The target is a tyrosine-specific protein phosphatase domain-containing protein from Aureimonas. Its binding site combines a hydrophobic N-terminal helix with a neighbouring surface of loops and helices that carries several arginines. All structures and binding outcomes described here are computed predictions, and none comes from an assay.

Target sequence: MRLAMHLKRLAYAAPLLAGLGFLGVQQWTGNIHTVIEHRLYRSGTLGPTEFESLLQKEGIRTVINLRGPHVGTPWYDEERAVAERRGAHLVDLSWSAGRALNDDMVAAFYKAVENAEGPILIHCMSGSDRTGLAVALYMAKFAGAGELAAEEQLSIRYGHFAVPFLSRAYAMNETFERLEPSLGFYGS

Starting 90-residue minibinder: MLSVLALLILSALYPTFRLFNDGYDDDYDDGYYTEEQFDRDFEFTRYLLEELFGIEFSDEEFSEIREIFREVVRAYYRRKFGDDYYFRRQ

Initially, binder helix 1 lies against target L20, L23 and Q27, while helix 3 meets target W28, T45 and W75. Each round modifies the template, meaning the best design so far, and is compared with it.

## Round 1: L19→F/Y24→K/F81→I/D83→E

Binder L19 touches target L23, Q27, G159 and F161, and binder F81 touches target T45, W75 and M125. Binder Y24 and D83 meet target R168 and P74, respectively. Predicted affinity falls, and the template stays. The variant cannot be placed reliably, so contacts cannot explain the loss.

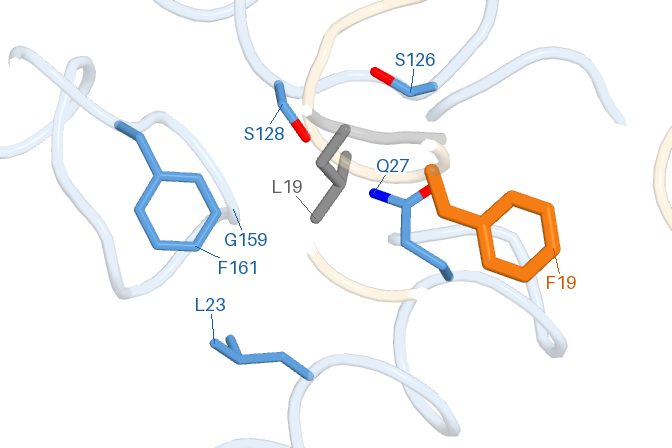
L19→F near target L23, Q27 and F161, with the old side chain gray, the new one orange and target residues blue. Dashes in these pictures mark polar contacts in a single prediction; the description keeps to bonds found in a majority of the models.

## Round 2: D27→E/D30→N

Binder D27 has no consistent partner, and D30 only grazes target H70 and T73. The modelled interaction gets stronger, and both replacements are kept. E27 forms salt bridges with target R99 and R168, while N30 remains peripheral. Glutamate's extra methylene probably brings the charge within reach of the arginines, although that replacement is not tested alone.

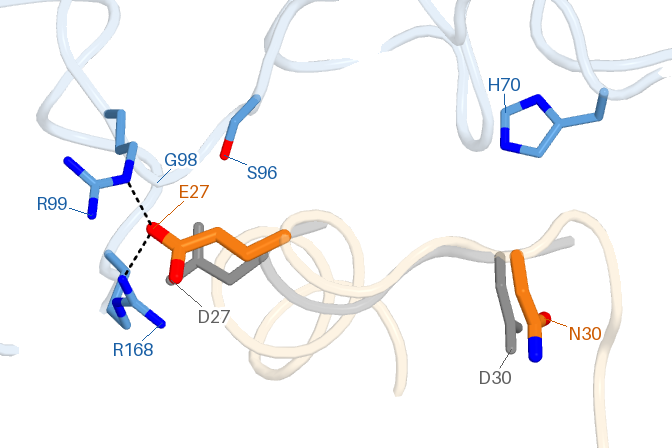
D27→E/D30→N with target H70, R99 and R168.

## Round 3: D26→G/E27→R

Binder D26 hydrogen-bonds to target S96 and A97 and pairs with R130; binder E27 pairs with target R99 and R168. Predicted affinity falls sharply, and the variant is discarded. No dependable pose emerges, but removing two acids and adding a positive charge plausibly suits this basic patch poorly.

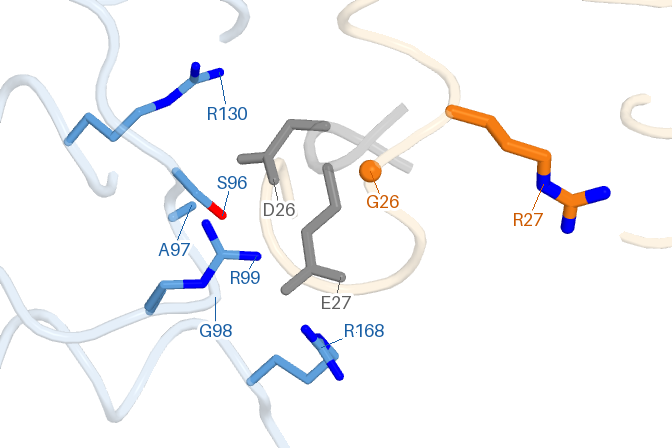
D26→G/E27→R with target R99, R130 and R168.

## Round 4: K80→R/F81→Y

In binder helix 3, K80 hydrogen-bonds to the target T45 backbone, and F81 rests against target T45, L46, G47 and W75. The modelled interaction gets weaker, leaving the template unchanged. R80 pairs with target E50, while Y81 takes over the backbone bond and leaves target W75. This rearrangement may fit less well here, without either residue being unsuitable in itself.

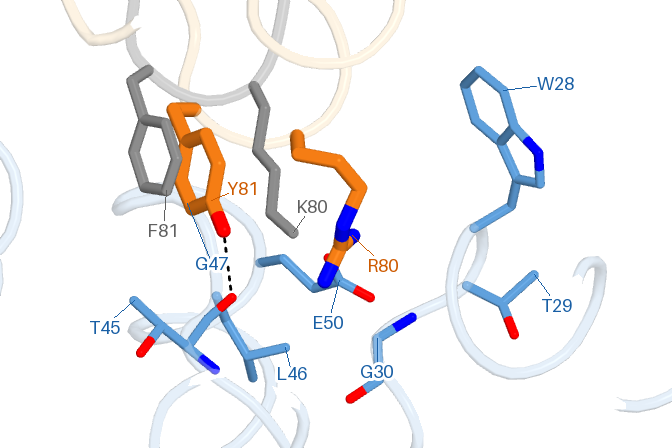
K80→R/F81→Y with target T45, G47 and E50.

## Round 5: R18→Y/L19→M/G23→E/Y76→F

Binder R18 lacks a steady contact, and L19 touches target Q27, G159 and F161. Binder G23 and Y76 hydrogen-bond to target R168 and W28, respectively. Predicted affinity rises, and all four replacements enter the template.

Y18 lies against target M125 and S126, bonding to the former's backbone, and M19 additionally reaches target L23 and S126. E23 hydrogen-bonds to target S167, R168 and A169, while F76 contacts target Q27 and W28. Broader engagement by helix 1 is a likely contributor, but individual effects are unresolved.

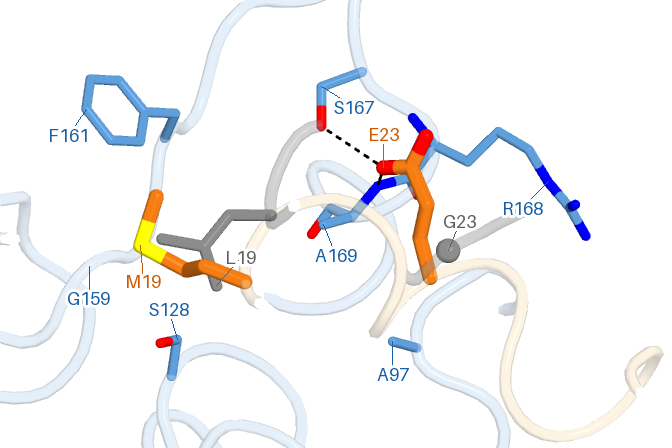
L19→M/G23→E with target F161, S167 and R168.

## Round 6: I55→L/K80→R

Binder loop residue I55 has no regular partner, while K80 bonds to the backbone of target T45 and G47. The pair strengthens the modelled interaction and is carried forward. L55 touches target H6. R80 retains both bonds, adds hydrogen bonds to target Q27 and contacts G30. Its guanidinium group, with several donors, may suit this polar region, where it sits differently than in round 4.

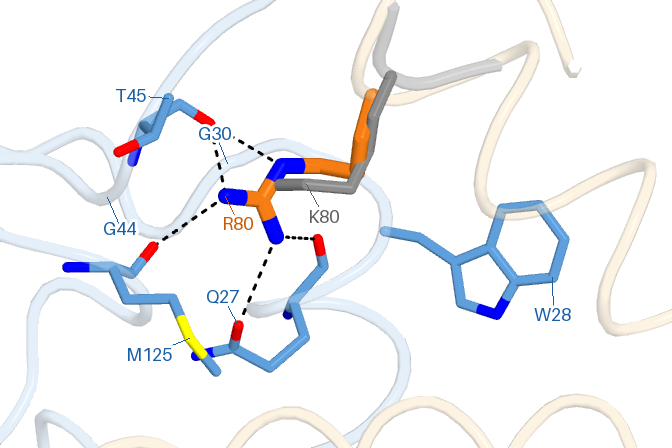
K80→R with target Q27, G30 and T45.

## Round 7: N30→L/F76→L

Binder N30 brushes target T73, and F76 lies against target Q27 and W28. A large fall in predicted affinity follows, so neither replacement stays. The binder shifts: L30 finds no stable partner, L76 retains only target W28, and binder P15 and T16 lose packing on the target's hydrophobic helix. The aromatic ring at position 76 may help seat the binder, though position 30 could also matter.

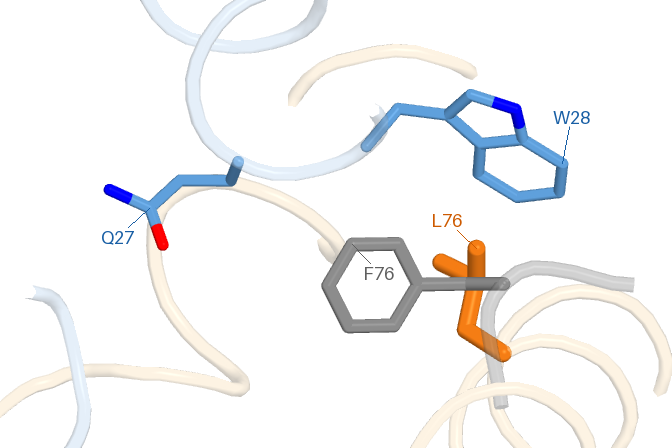
F76→L with target Q27 and W28.

## Round 8: D25→V/D29→S/F81→Y

Binder D25 touches target M125 and forms salt bridges with R67 and R130. Binder D29 has no persistent contact, and F81 meets target T45. Predicted affinity rises, making this the template. V25 keeps only target M125, S29 remains unengaged, and Y81 adds target W75. Improved packing may outweigh the lost salt bridges, especially as binder D26 pairs with both arginines in this design.

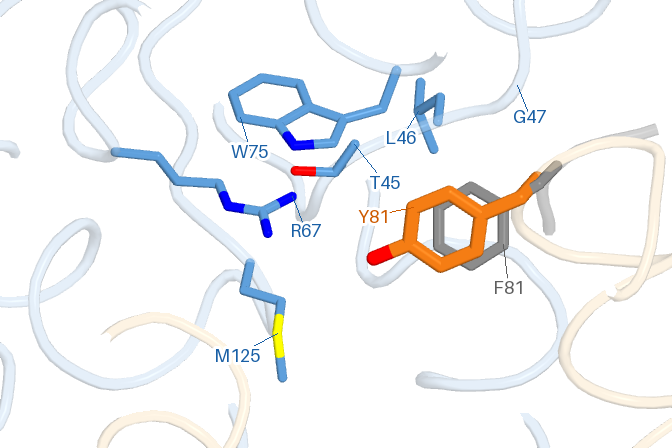
F81→Y with target T45 and W75.

## Round 9: V25→D/A75→E

Binder V25 rests on target M125, and binder A75 on target W28. The modelled interaction weakens, and the template stands. D25 recovers its salt bridges to target R67 and R130, but E75 loses target W28, and binder E23 loses its bridge to target R168. A charge beside the tryptophan, or crowding of acids on helix 1, could be responsible.

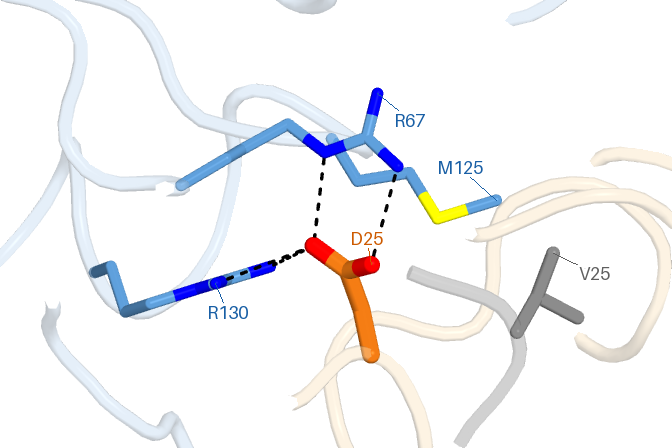
V25→D with target R67, M125 and R130, the old binder superimposed on the new pose.

## Round 10: V4→L/T16→V

Binder V4 makes no lasting contact, while T16 touches target L20. Predicted affinity is essentially unchanged, and the template is retained. L4 remains unengaged, and V16 touches target L20 and L23. Valine resembles threonine in size, which may explain the tolerance.

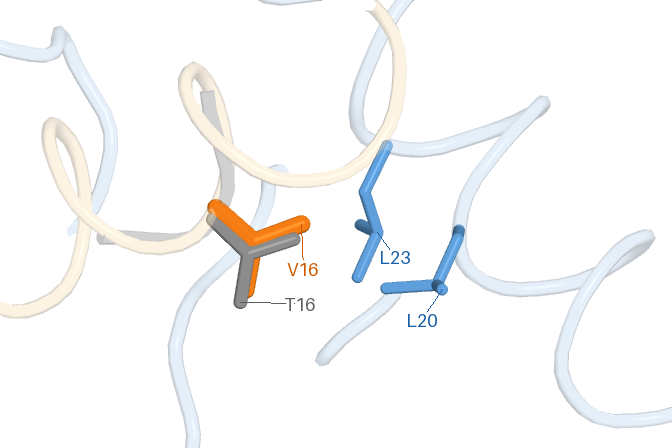
T16→V with target L20 and L23.

## Round 11: E27→D/Y28→N/A75→V

Binder E27 engages target S96, A97 and R99. Binder Y28 skims target R99, and A75 meets target W28. The modelled interaction gets much weaker, and the replacements are dropped. D27 still bonds to target S96 and R99 but loses the A97 backbone; N28 has no steady partner, and V75 stays on target W28. Binder Y18 also loses its backbone bond to target M125. Aspartate's shorter reach would agree with round 2, but these modest changes do not fully explain so large a loss.

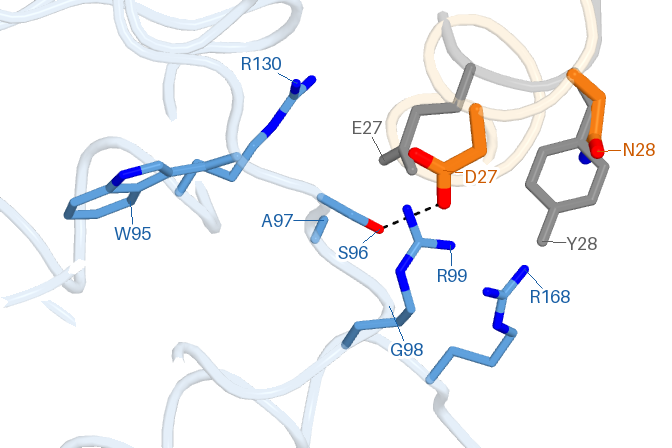
E27→D/Y28→N with target S96, A97 and R99.

## Round 12: P15→W/Y18→Q/L55→I/Y85→D

Binder P15 sits against target G24 and Q27, Y18 against target M125 and S126, and Y85 against target P74. Binder L55 now lacks a consistent contact. Predicted affinity falls steeply, so the template remains. W15 only grazes target G24, and the other new residues make no steady contact. Tryptophan may be too bulky for this close approach, and losing both tyrosines probably costs packing.

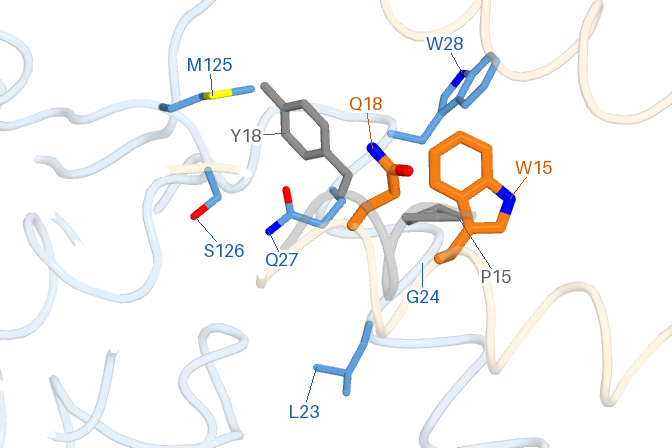
P15→W/Y18→Q with target G24, Q27 and M125.

## Round 13: E27→N/R80→Q

Binder E27 bonds to target S96, A97 and R99, while binder R80 bonds to target Q27, T45, G47 and M125. The variant has a far weaker modelled interaction and is set aside. Its pose is too uncertain to assign contacts. Shorter, neutral amides probably cannot sustain one or both polar networks.

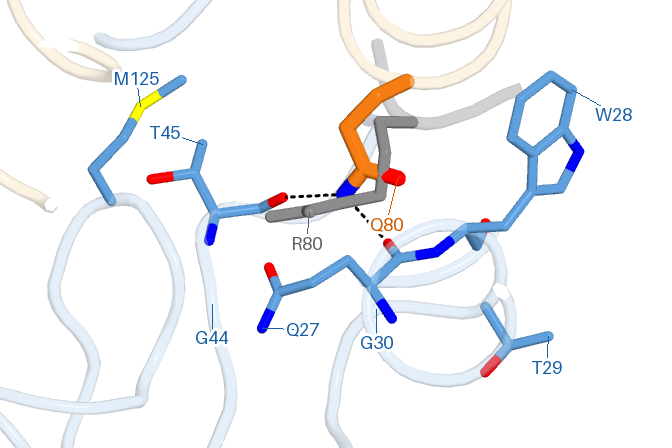
R80→Q with target Q27, T45 and M125.

## Round 14: A12→L/M19→S/Y28→F/Y85→M

Binder A12 touches target L20, and M19 touches target L23, Q27 and G159. Binder Y28 brushes target R99, while Y85 meets target P74. Predicted affinity holds about level, and nothing is carried forward. L12 adds target G21, M85 keeps target P74, S19 makes only glancing contacts, and F28 has no regular partner. Gains and losses may cancel, or these positions may simply be permissive.

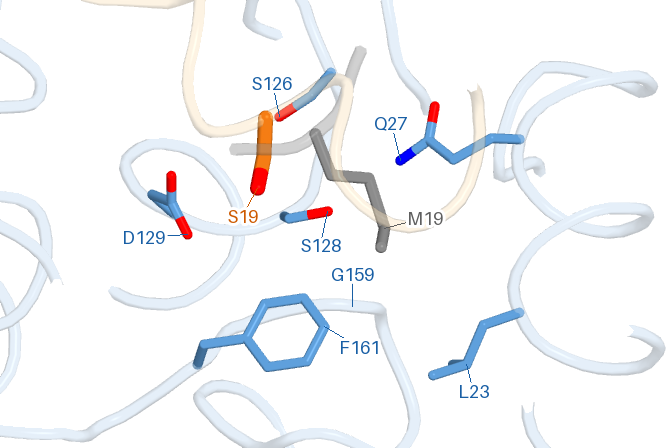
M19→S with target L23, Q27 and G159.

## Round 15: T16→V/N21→Y

Binder T16 contacts target L20, and N21 lightly touches target M125. The modelled interaction gets weaker, and the pair is not kept. Y21 settles on target M125, while V16 scarcely reaches target L20. Binder Y18 loses its bond to target M125, and binder E23 its bridge to target R168. Because V16 is tolerated in round 10, disturbance by the new ring is the likelier cause.

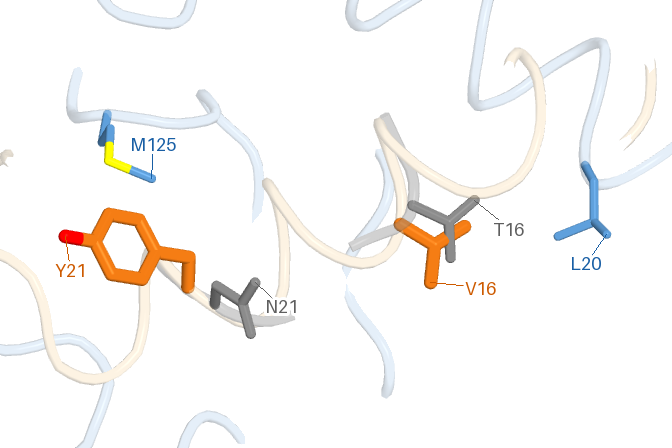
T16→V/N21→Y with target L20 and M125.

## The resulting design

The best design is the template from round 8, whose predicted affinity is far above that of the start and whose interface is modelled with confidence. It carries R18→Y/L19→M/G23→E/D25→V/D27→E/D29→S/D30→N/I55→L/Y76→F/K80→R/F81→Y.

Final sequence: MLSVLALLILSALYPTFYMFNDEYVDEYSNGYYTEEQFDRDFEFTRYLLEELFGLEFSDEEFSEIREIFREVVRAFYRRRYGDDYYFRRQ

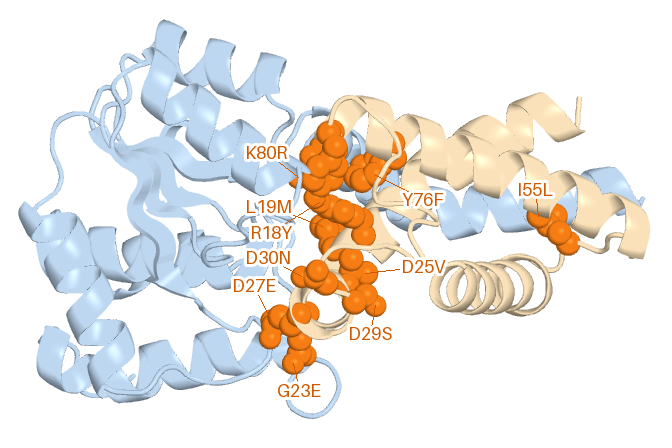
The final complex, with the target pale blue, the binder pale orange and side chains that differ from the start as orange spheres.

Because every round combines replacements, preferences at single positions are inferences. On binder helix 1, the predictions favor acids at 22, 23, 26 and 27, facing target R67, R99, R130 and R168, with glutamate's reach at 27. They also favor a compact residue at binder position 15 against the hydrophobic helix, and tyrosine at 18 and valine at 25 against target M125. On binder helix 3, they favor alanine at 75 and phenylalanine at 76 beside target W28, arginine at 80 where it can reach the target backbone, and an aromatic residue at 81 near target T45 and W75.

Binder positions 4, 12, 16 and 19 appear more tolerant. The predictions argue against removing or reversing the charges at 26 and 27, adding bulk at 15 or 21, losing the rings at 18 or 76, and placing acids at 25 and 75 together, even though that pair creates salt bridges.